# Mutating a minibinder against a Pseudomonas carbohydrate-binding protein

The target is a carbohydrate binding domain-containing protein from Pseudomonas, possibly a single domain of it.

Target sequence: MDSLLINGDFGTGKLAPWTSASGEETWEIKPEGAGYYIQLTKAAELTQNTPEGSYKPTVLTFEARAGQTLKPGDFVMFSYSALVTTAEGAEGYGDLGAATETWQTMTLNIDRKPSPATTVTVQVHTASDPEKLNGQPGQVHFRNFRLV

Starting binder: MEPLILEIDLSDYSDKEKKKAKKLAKRIAKSFGDLFNLSYYEGKDTATFVFPGFSSSGFFFSSLLSAELEIKLYAKIIYRFILRKLKQ

Here is the predicted structure of the unmutated complex.
């Protein structure tokens, strides 16, 4: 099944249709190997809204890693969420993540019945950086967003 | 709406686990306090997050979530994250 998210792999090299309310200085799309990832630094935000449609969203997946070397046991925090909006109302799903130096798959399970007027808003936030980590501001890389 | 209070009871944890939980809670508050519009208070056997009875900064209002849904979601994920890390 194809993902409800467009450009979840950032293969276009551009942000659209993702948006970032935190501004252009907080994100950068970068090639790595045969693919791409997006780098978020400081208090950054990344959002995509699916078109309204007849969906049964079940799971959001993506990969995350810290964009910097970390002391053992350290991590860079981020939040991720999916808001499912229907004619009957909205329900939010989310979690906090802990990015380490290797790619990790994040999974967010969604249990929502299908509705003809469904929109899903996917958001990721990186933290304000109250402490530098190993001498660097906190940085998280994300790739391969899929919503099925 | 009324302020939402998430009080995490640590009384059944070891001193080492309490210290780990409080350190993590403090870090969450420093990292996400402005975004979640929350305050953090620490007791001997508690870690307490207070969300005001209105939505966070304009960041959440520019999103599609209602204030009540956002507050309840973030309180739930903070609690779950801390407990998950205590098990690791």
């Amino acid at each position: 099944m194809d993902s409800l998210l467009i450009n979840g792999d950032f293969g276009t090299g551009k942000l659209a249709p993702w948006t970032s309310a935190s501004g252009e200085e907080t994100w950068e799309i970068k090639p790595e190997g045969a693919g791409y990832y997006i780098q978020l630094t400081k208090a950054a935000e990344l959002t995509q809204n699916t078109p309204e449609g007849s969906y049964k969203p079940t799971v959001l997946t993506f990969e995350a890693r810290a964009g910097q070397t970390l002391k053992p046991g350290d991590f860079v925090m981020f939040s991720y969420s999916a808001l499912v909006t229907t004619a009957e109302g909205a329900e939010g799903y989310g979690d906090l993540g802990a990015a380490t130096e290797t790619w990790q798959t994040m999974t967010l399970n969604i249990d929502r019945k299908p509705s003809p007027a469904t929109t899903v808003t996917v958001q990721v936030h990186t933290a304000s950086d109250p402490e530098k980590l190993n001498g660097q501001p906190g940085q998280v890389h994300f790739r391969n967003f899929r919503l099925v | 709406m009324e302020p939402l209070i998430l009080e995490i009871d640590l009384s059944d944890y070891s001193d080492k686990e309490k210290k780990k939980a409080k350190k993590l809670a403090k870090r969450i508050a420093k990292s996400f306090g402005d975004l979640f519009n929350l305050s953090y208070y620490e007791g001997k056997d508690t870690a307490t997050f207070v969300f005001p009875g209105f939505s966070s900064s304009g960041f959440f209002f520019s999103s599609l979530l209602s204030a009540e849904l956002e507050i309840k979601l973030y309180a739930k994920i903070i609690y779950r994250f801390i407990l998950r890390k205590l098990k690791q």

The 88-residue binder lays two helices and a loop across the target's strands. From helix 1, Ile28 and Phe32 rest on target Met77 and Leu96. From helix 2, Ile77 and Phe81 also meet target Leu96, while Arg80 and Arg84 pair with target Asp95. The loop reaches target Leu83 and His125.

Every structure and binding verdict here is a prediction, untested by experiment. Each variant is built on the baseline, the best design so far.

## K30R, L35I, L73I, Y74F

What do four conservative swaps in the helices achieve? A predicted loss. Arg30 gains a salt bridge to target Glu131, and Phe74 meets target Leu96. However, Ile35 loses target His125 and Ile73 loses target Tyr93, perhaps because isoleucine branches nearer the backbone than leucine.

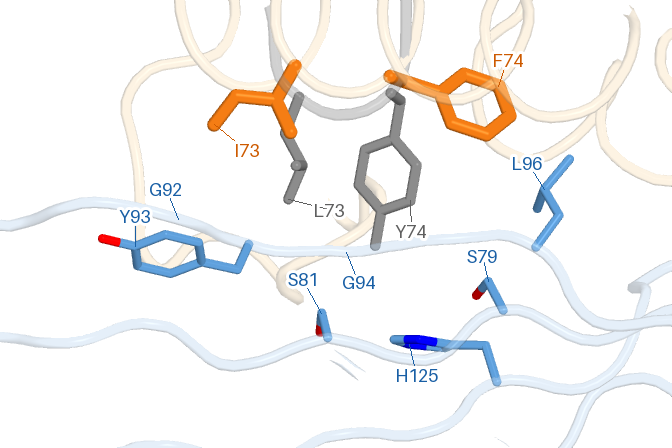
L73I and Y74F near target Gly92, Tyr93 and Leu96, with old side chains gray, new ones orange and target residues blue. Dashes in these pictures mark polar contacts in a single prediction; a bond that most other predictions lack is treated as absent in the text.

## R27N, K30V

Can helix 1 spare two positive side chains? Predicted affinity is lower. Arg27 lay along target Phe75 and Met77 and hydrogen-bonded to the former's backbone; the shorter Asn27 only grazes the surface. Val30 offers little in return.

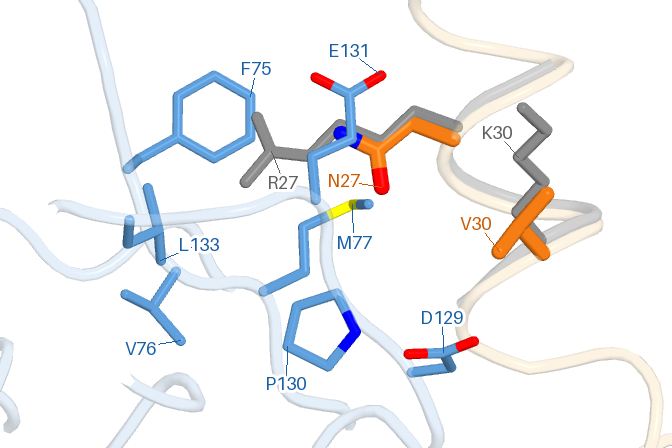
R27N and K30V beside target Phe75, Met77 and Asp129.

## L65V, I77M

What follows from a smaller loop residue and methionine in helix 2? The modelled interface improves, and both mutations enter the baseline. Val65 keeps target Leu83, and binder Met77 covers target Gly94 to Leu96 as isoleucine did. Its flexibility may let neighbours settle: Phe32 and Tyr74 now reach target Ser79, and Arg27 pairs with target Asp129. Neither mutation can take sole credit.

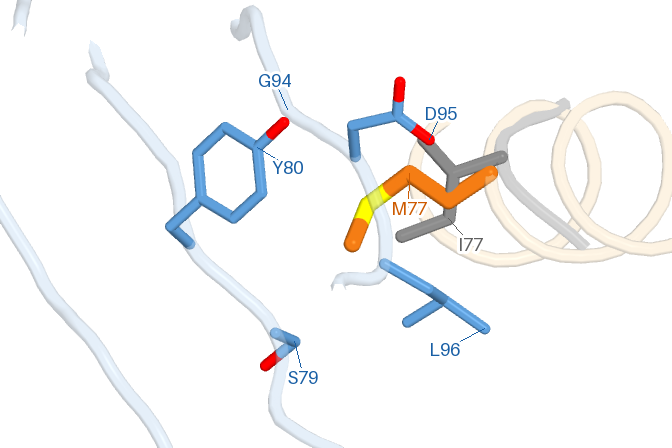
I77M against target Gly94, Asp95 and Leu96.

## F59M, L64S, M77Q, I78F

How does glutamine at 77 fare, alongside another helix 2 mutation and two in the loop? The set is expected to hurt. Gln77 hydrogen-bonds to target Ser79 and Ser81, Phe78 meets target Leu96, and Met59's backbone bonds to target His125, while Tyr74 leaves target Ser79. The new bonds may not repay the cost of stripping water from an amide.

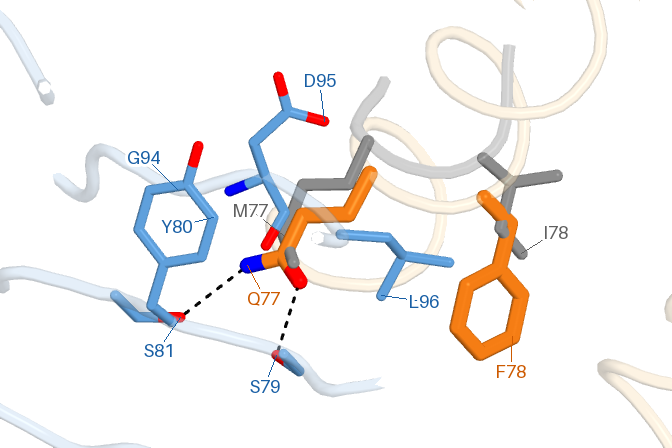
M77Q and I78F near target Ser79, Ser81 and Leu96.

## L64N, F81L

Can leucine stand in for the ring at 81, with asparagine in the loop? The modelled interface deteriorates. Phe81 spanned target Phe75, Met77 and Leu96 to Ala98, whereas Leu81 reaches only Leu96. Binder Leu64 had little contact to lose, so the missing ring is the likelier cause.

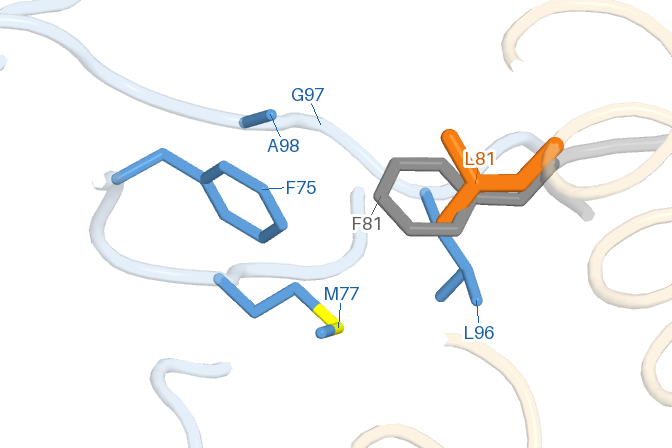
F81L facing target Phe75, Met77 and Leu96.

## F59P, L73V, F81M, R84Y

What about a loop proline and three mutations along helix 2? The predicted loss is large. Val73 keeps its partners, but Met81 retains only target Leu96. Tyr84 gives up arginine's salt bridge to target Asp95 and its bond to the target Leu96 backbone. Weakening adjacent anchors probably compounds the damage.

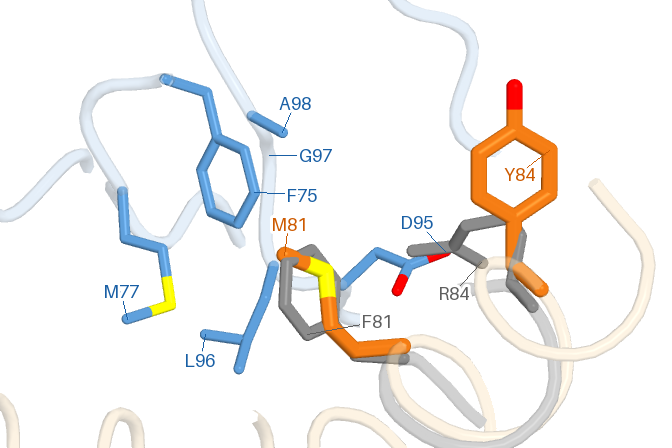
F81M and R84Y near target Asp95 and Leu96.

## I28L, K30M, R80K, F81M

Does methionine at 81 work in different company? Predicted affinity falls. Met81 holds target Met77 and Leu96 but misses the rest of the patch, and Leu28 lets go of target Leu96. Lys80 keeps the bond to target Gly94's backbone but, despite its charge, loses the salt bridge to target Asp95.

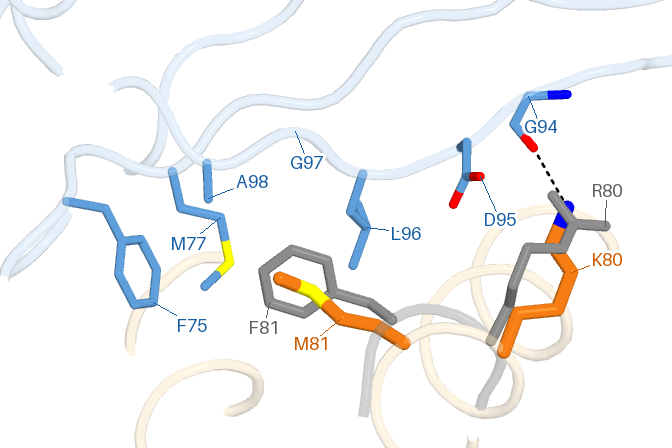
F81M and R80K around target Met77, Gly94 and Leu96.

## R27Y, F32Y, L69I, M77A

Suppose helix 1 gains two tyrosines while helix 2 takes isoleucine and alanine? That is expected to hurt. Tyr27 keeps the bond to target Phe75 but cannot form a salt bridge. Tyr32 bonds to target Ser79's backbone, yet it and Ala77 both lose target Leu96, plausibly leaving that hydrophobic side chain poorly covered.

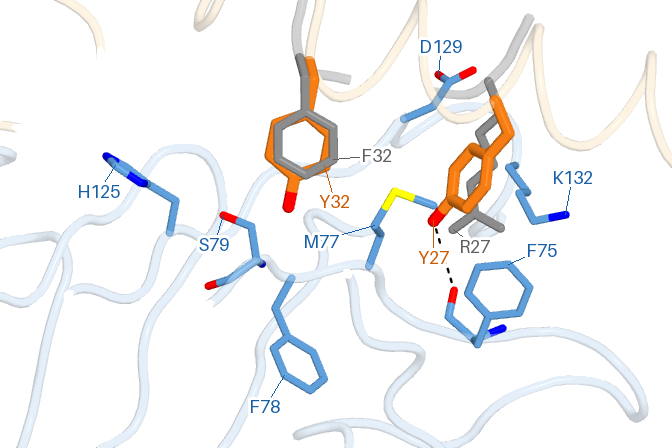
F32Y and R27Y near target Phe75, Met77 and Ser79.

## E7N, K16E, S31N, L64A

What comes of mutations scattered over strand 1, helix 1 and the loop? A predicted gain, and all four join the baseline. Asn31 keeps serine's backbone pairing with target Ser128, bonds further to that residue and reaches target Met77. Nearby, Arg27 switches from target Asp129 to Glu131, and Lys30 takes up Asp129. The other mutated residues make no lasting contact, so Asn31 is the likeliest contributor, though it is not tested alone.

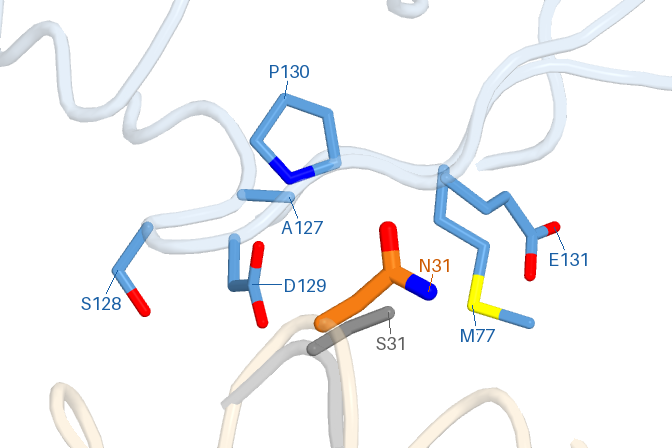
S31N beside target Met77, Ala127 and Ser128.

## K30M, F59Y, L73W, M77F

Is there room for larger aromatics, with methionine at 30? The modelled interface deteriorates sharply. Met30 forfeits the salt bridge to target Asp129, and Tyr59 leaves target Ser81. Trp73 loses target Tyr93 and Phe77 loses target Leu96, suggesting that bulky rings fit this glycine-rich strand poorly.

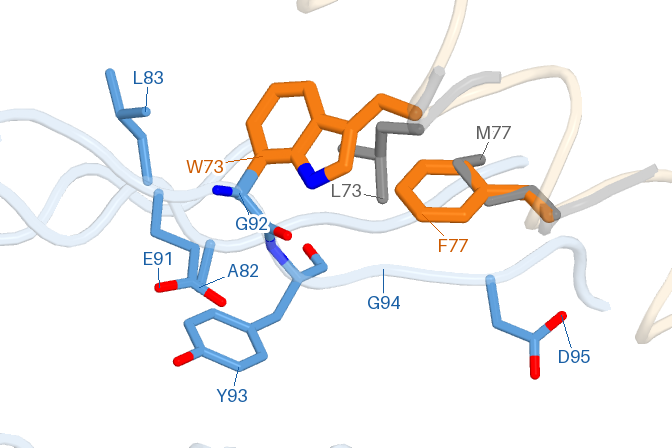
M77F and L73W along target Glu91 to Asp95.

## N31I, L69H, M77K, K85I

What if polar and hydrophobic character trade places across the helices? Predicted affinity is much lower. Ile31 loses the bonds to target Ser128, Ile85 leaves target Phe75, and His69 only brushes target Ala90. Lys77 hydrogen-bonds to target Ser79, Tyr80 and Ser81, but burying its charge is probably costly.

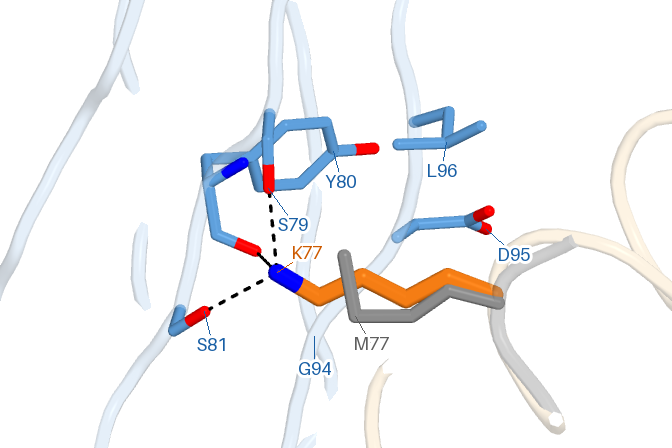
M77K between target Ser79, Ser81 and Leu96.

## F59W, L69N, R80K, F81G

How does the binder take a loop tryptophan and three smaller residues in helix 2? With a large predicted loss, and a shifted pose. Gly81 has no side chain to cover the hydrophobic patch, and Phe32 also loses target Leu96. Trp59 and Asn69 only skim the target, though Lys80 still bonds to target Gly94.

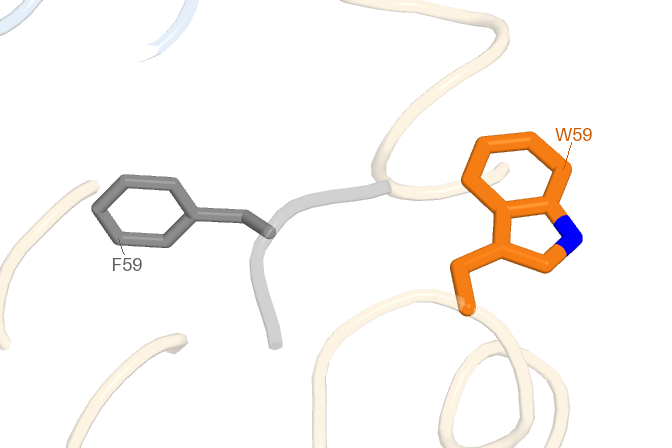
F59W, with the old binder laid onto the new pose and no target residue near enough to draw.

## K30Y, L73F

What does one new ring on each helix do? It is expected to hurt. Phe73 adds target Ser81 and Gly94 to leucine's partners, but Tyr30 merely rests on target Asp129, where lysine paired with its charge. Touching more of the target need not mean a better fit.

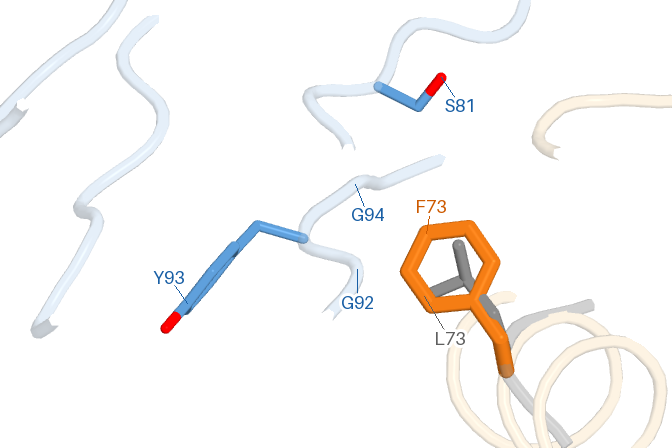
L73F over target Ser81 and Gly92 to Gly94.

## F32M, L69Y, R84Y, K85N

Can methionine replace the ring at 32 while helix 2 changes too? Predicted affinity drops. Met32 keeps target Met77 but loses Phe78, Ser79 and Leu96. Tyr84 and Asn85 make no lasting contact, and Tyr69's new bond to target Gly94's neighbour Gly92 appears too little to compensate.

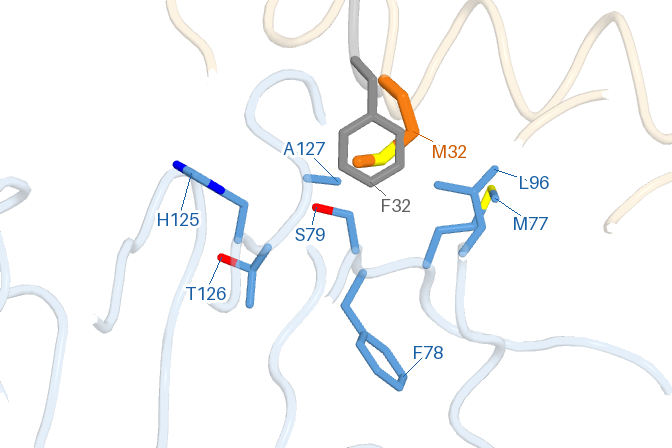
F32M facing target Met77, Ser79 and Leu96.

## F32M, F60Y, F81V, R84H

And if positions 32, 81 and 84 change together, with tyrosine in the loop? The predicted loss is severe. No reliable binding arrangement emerges, so new contacts cannot be read. Phe32, Phe81 and Arg84 all held target Leu96, and replacing them together plausibly removes the centre of the interface.

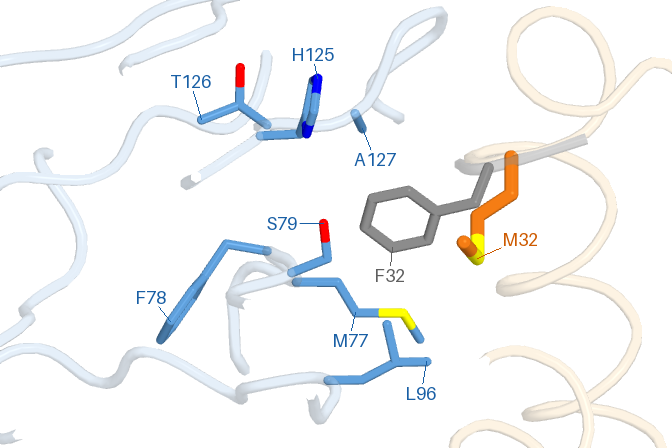
F32M, with the variant laid onto the earlier design's pose near target Met77 and Leu96.

## K30R, L73F

Does phenylalanine at 73 fare differently when position 30 stays positive? The modelled interface again deteriorates. Arg30 only grazes target Asp129 and Glu131, and Phe73 now touches just target Gly92. Charge alone seems not to reproduce lysine's fit.

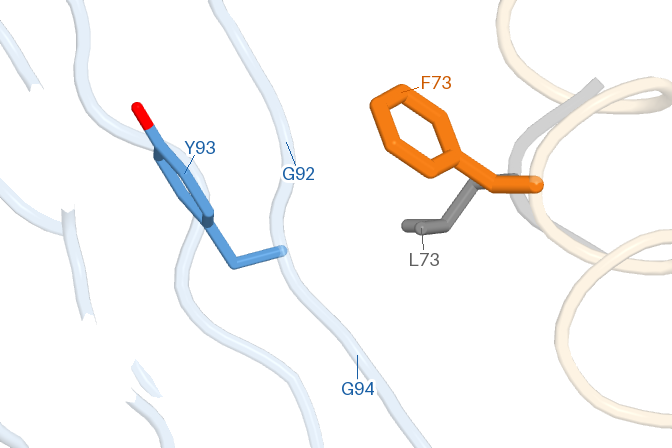
L73F near target Gly92, Tyr93 and Gly94.

## D34Y, L69A, F81Y, R84Q

What about a tyrosine on each helix, plus smaller residues at 69 and 84? A predicted loss. Tyr34 gains target Ala43 and a bond to target Thr126's backbone. But Tyr81 covers only target Met77 and Leu96, perhaps hindered by its hydroxyl, and neutral Gln84 abandons target Asp95.

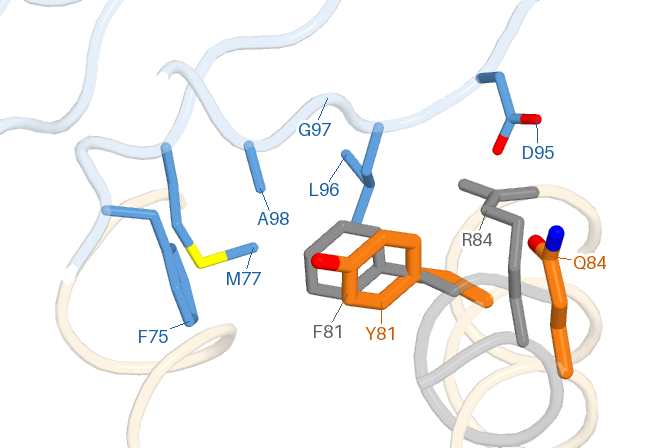
F81Y and R84Q near target Met77, Asp95 and Leu96.

## What the target wants

The best design carries E7N, K16E, S31N, L64A, L65V and I77M, and its predicted interface is confident and better than the start's.

Best design: MEPLILNIDLSDYSDEEKKKAKKLAKRIAKNFGDLFNLSYYEGKDTATFVFPGFSSSGFFFSSAVSAELEIKLYAKMIYRFILRKLKQ

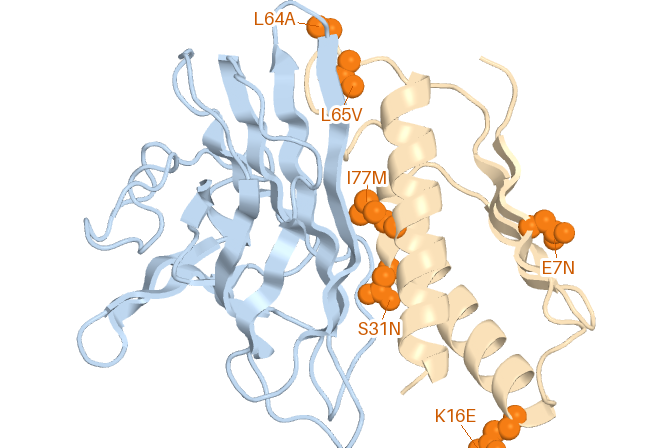
The whole complex, with the target pale blue, the binder pale orange and side chains that differ from the start as orange spheres.

Because mutations come in groups, the lessons for single positions are inferences. The predictions favor a hydrophobic centre over target Met77 and Leu96, built from phenylalanines at binder positions 32 and 81, isoleucine at 28 and flexible methionine at 77. Moderate aliphatic side chains at 65, 69 and 73 extend it toward target Leu83, Ala90 and Tyr93.

At the rim, they favor long positive side chains: Arg27 for target Asp74 and Glu131, Lys30 for target Asp129, Arg84 for target Asp95 and Arg80 for the target Gly94 backbone. Binder Asn31 suits the target loop at Ser128.

They disfavor replacing either central phenylalanine, putting a polar, tiny or aromatic residue at 77, enlarging 73, or neutralizing the rim. New hydrogen bonds elsewhere do not appear to offset such changes.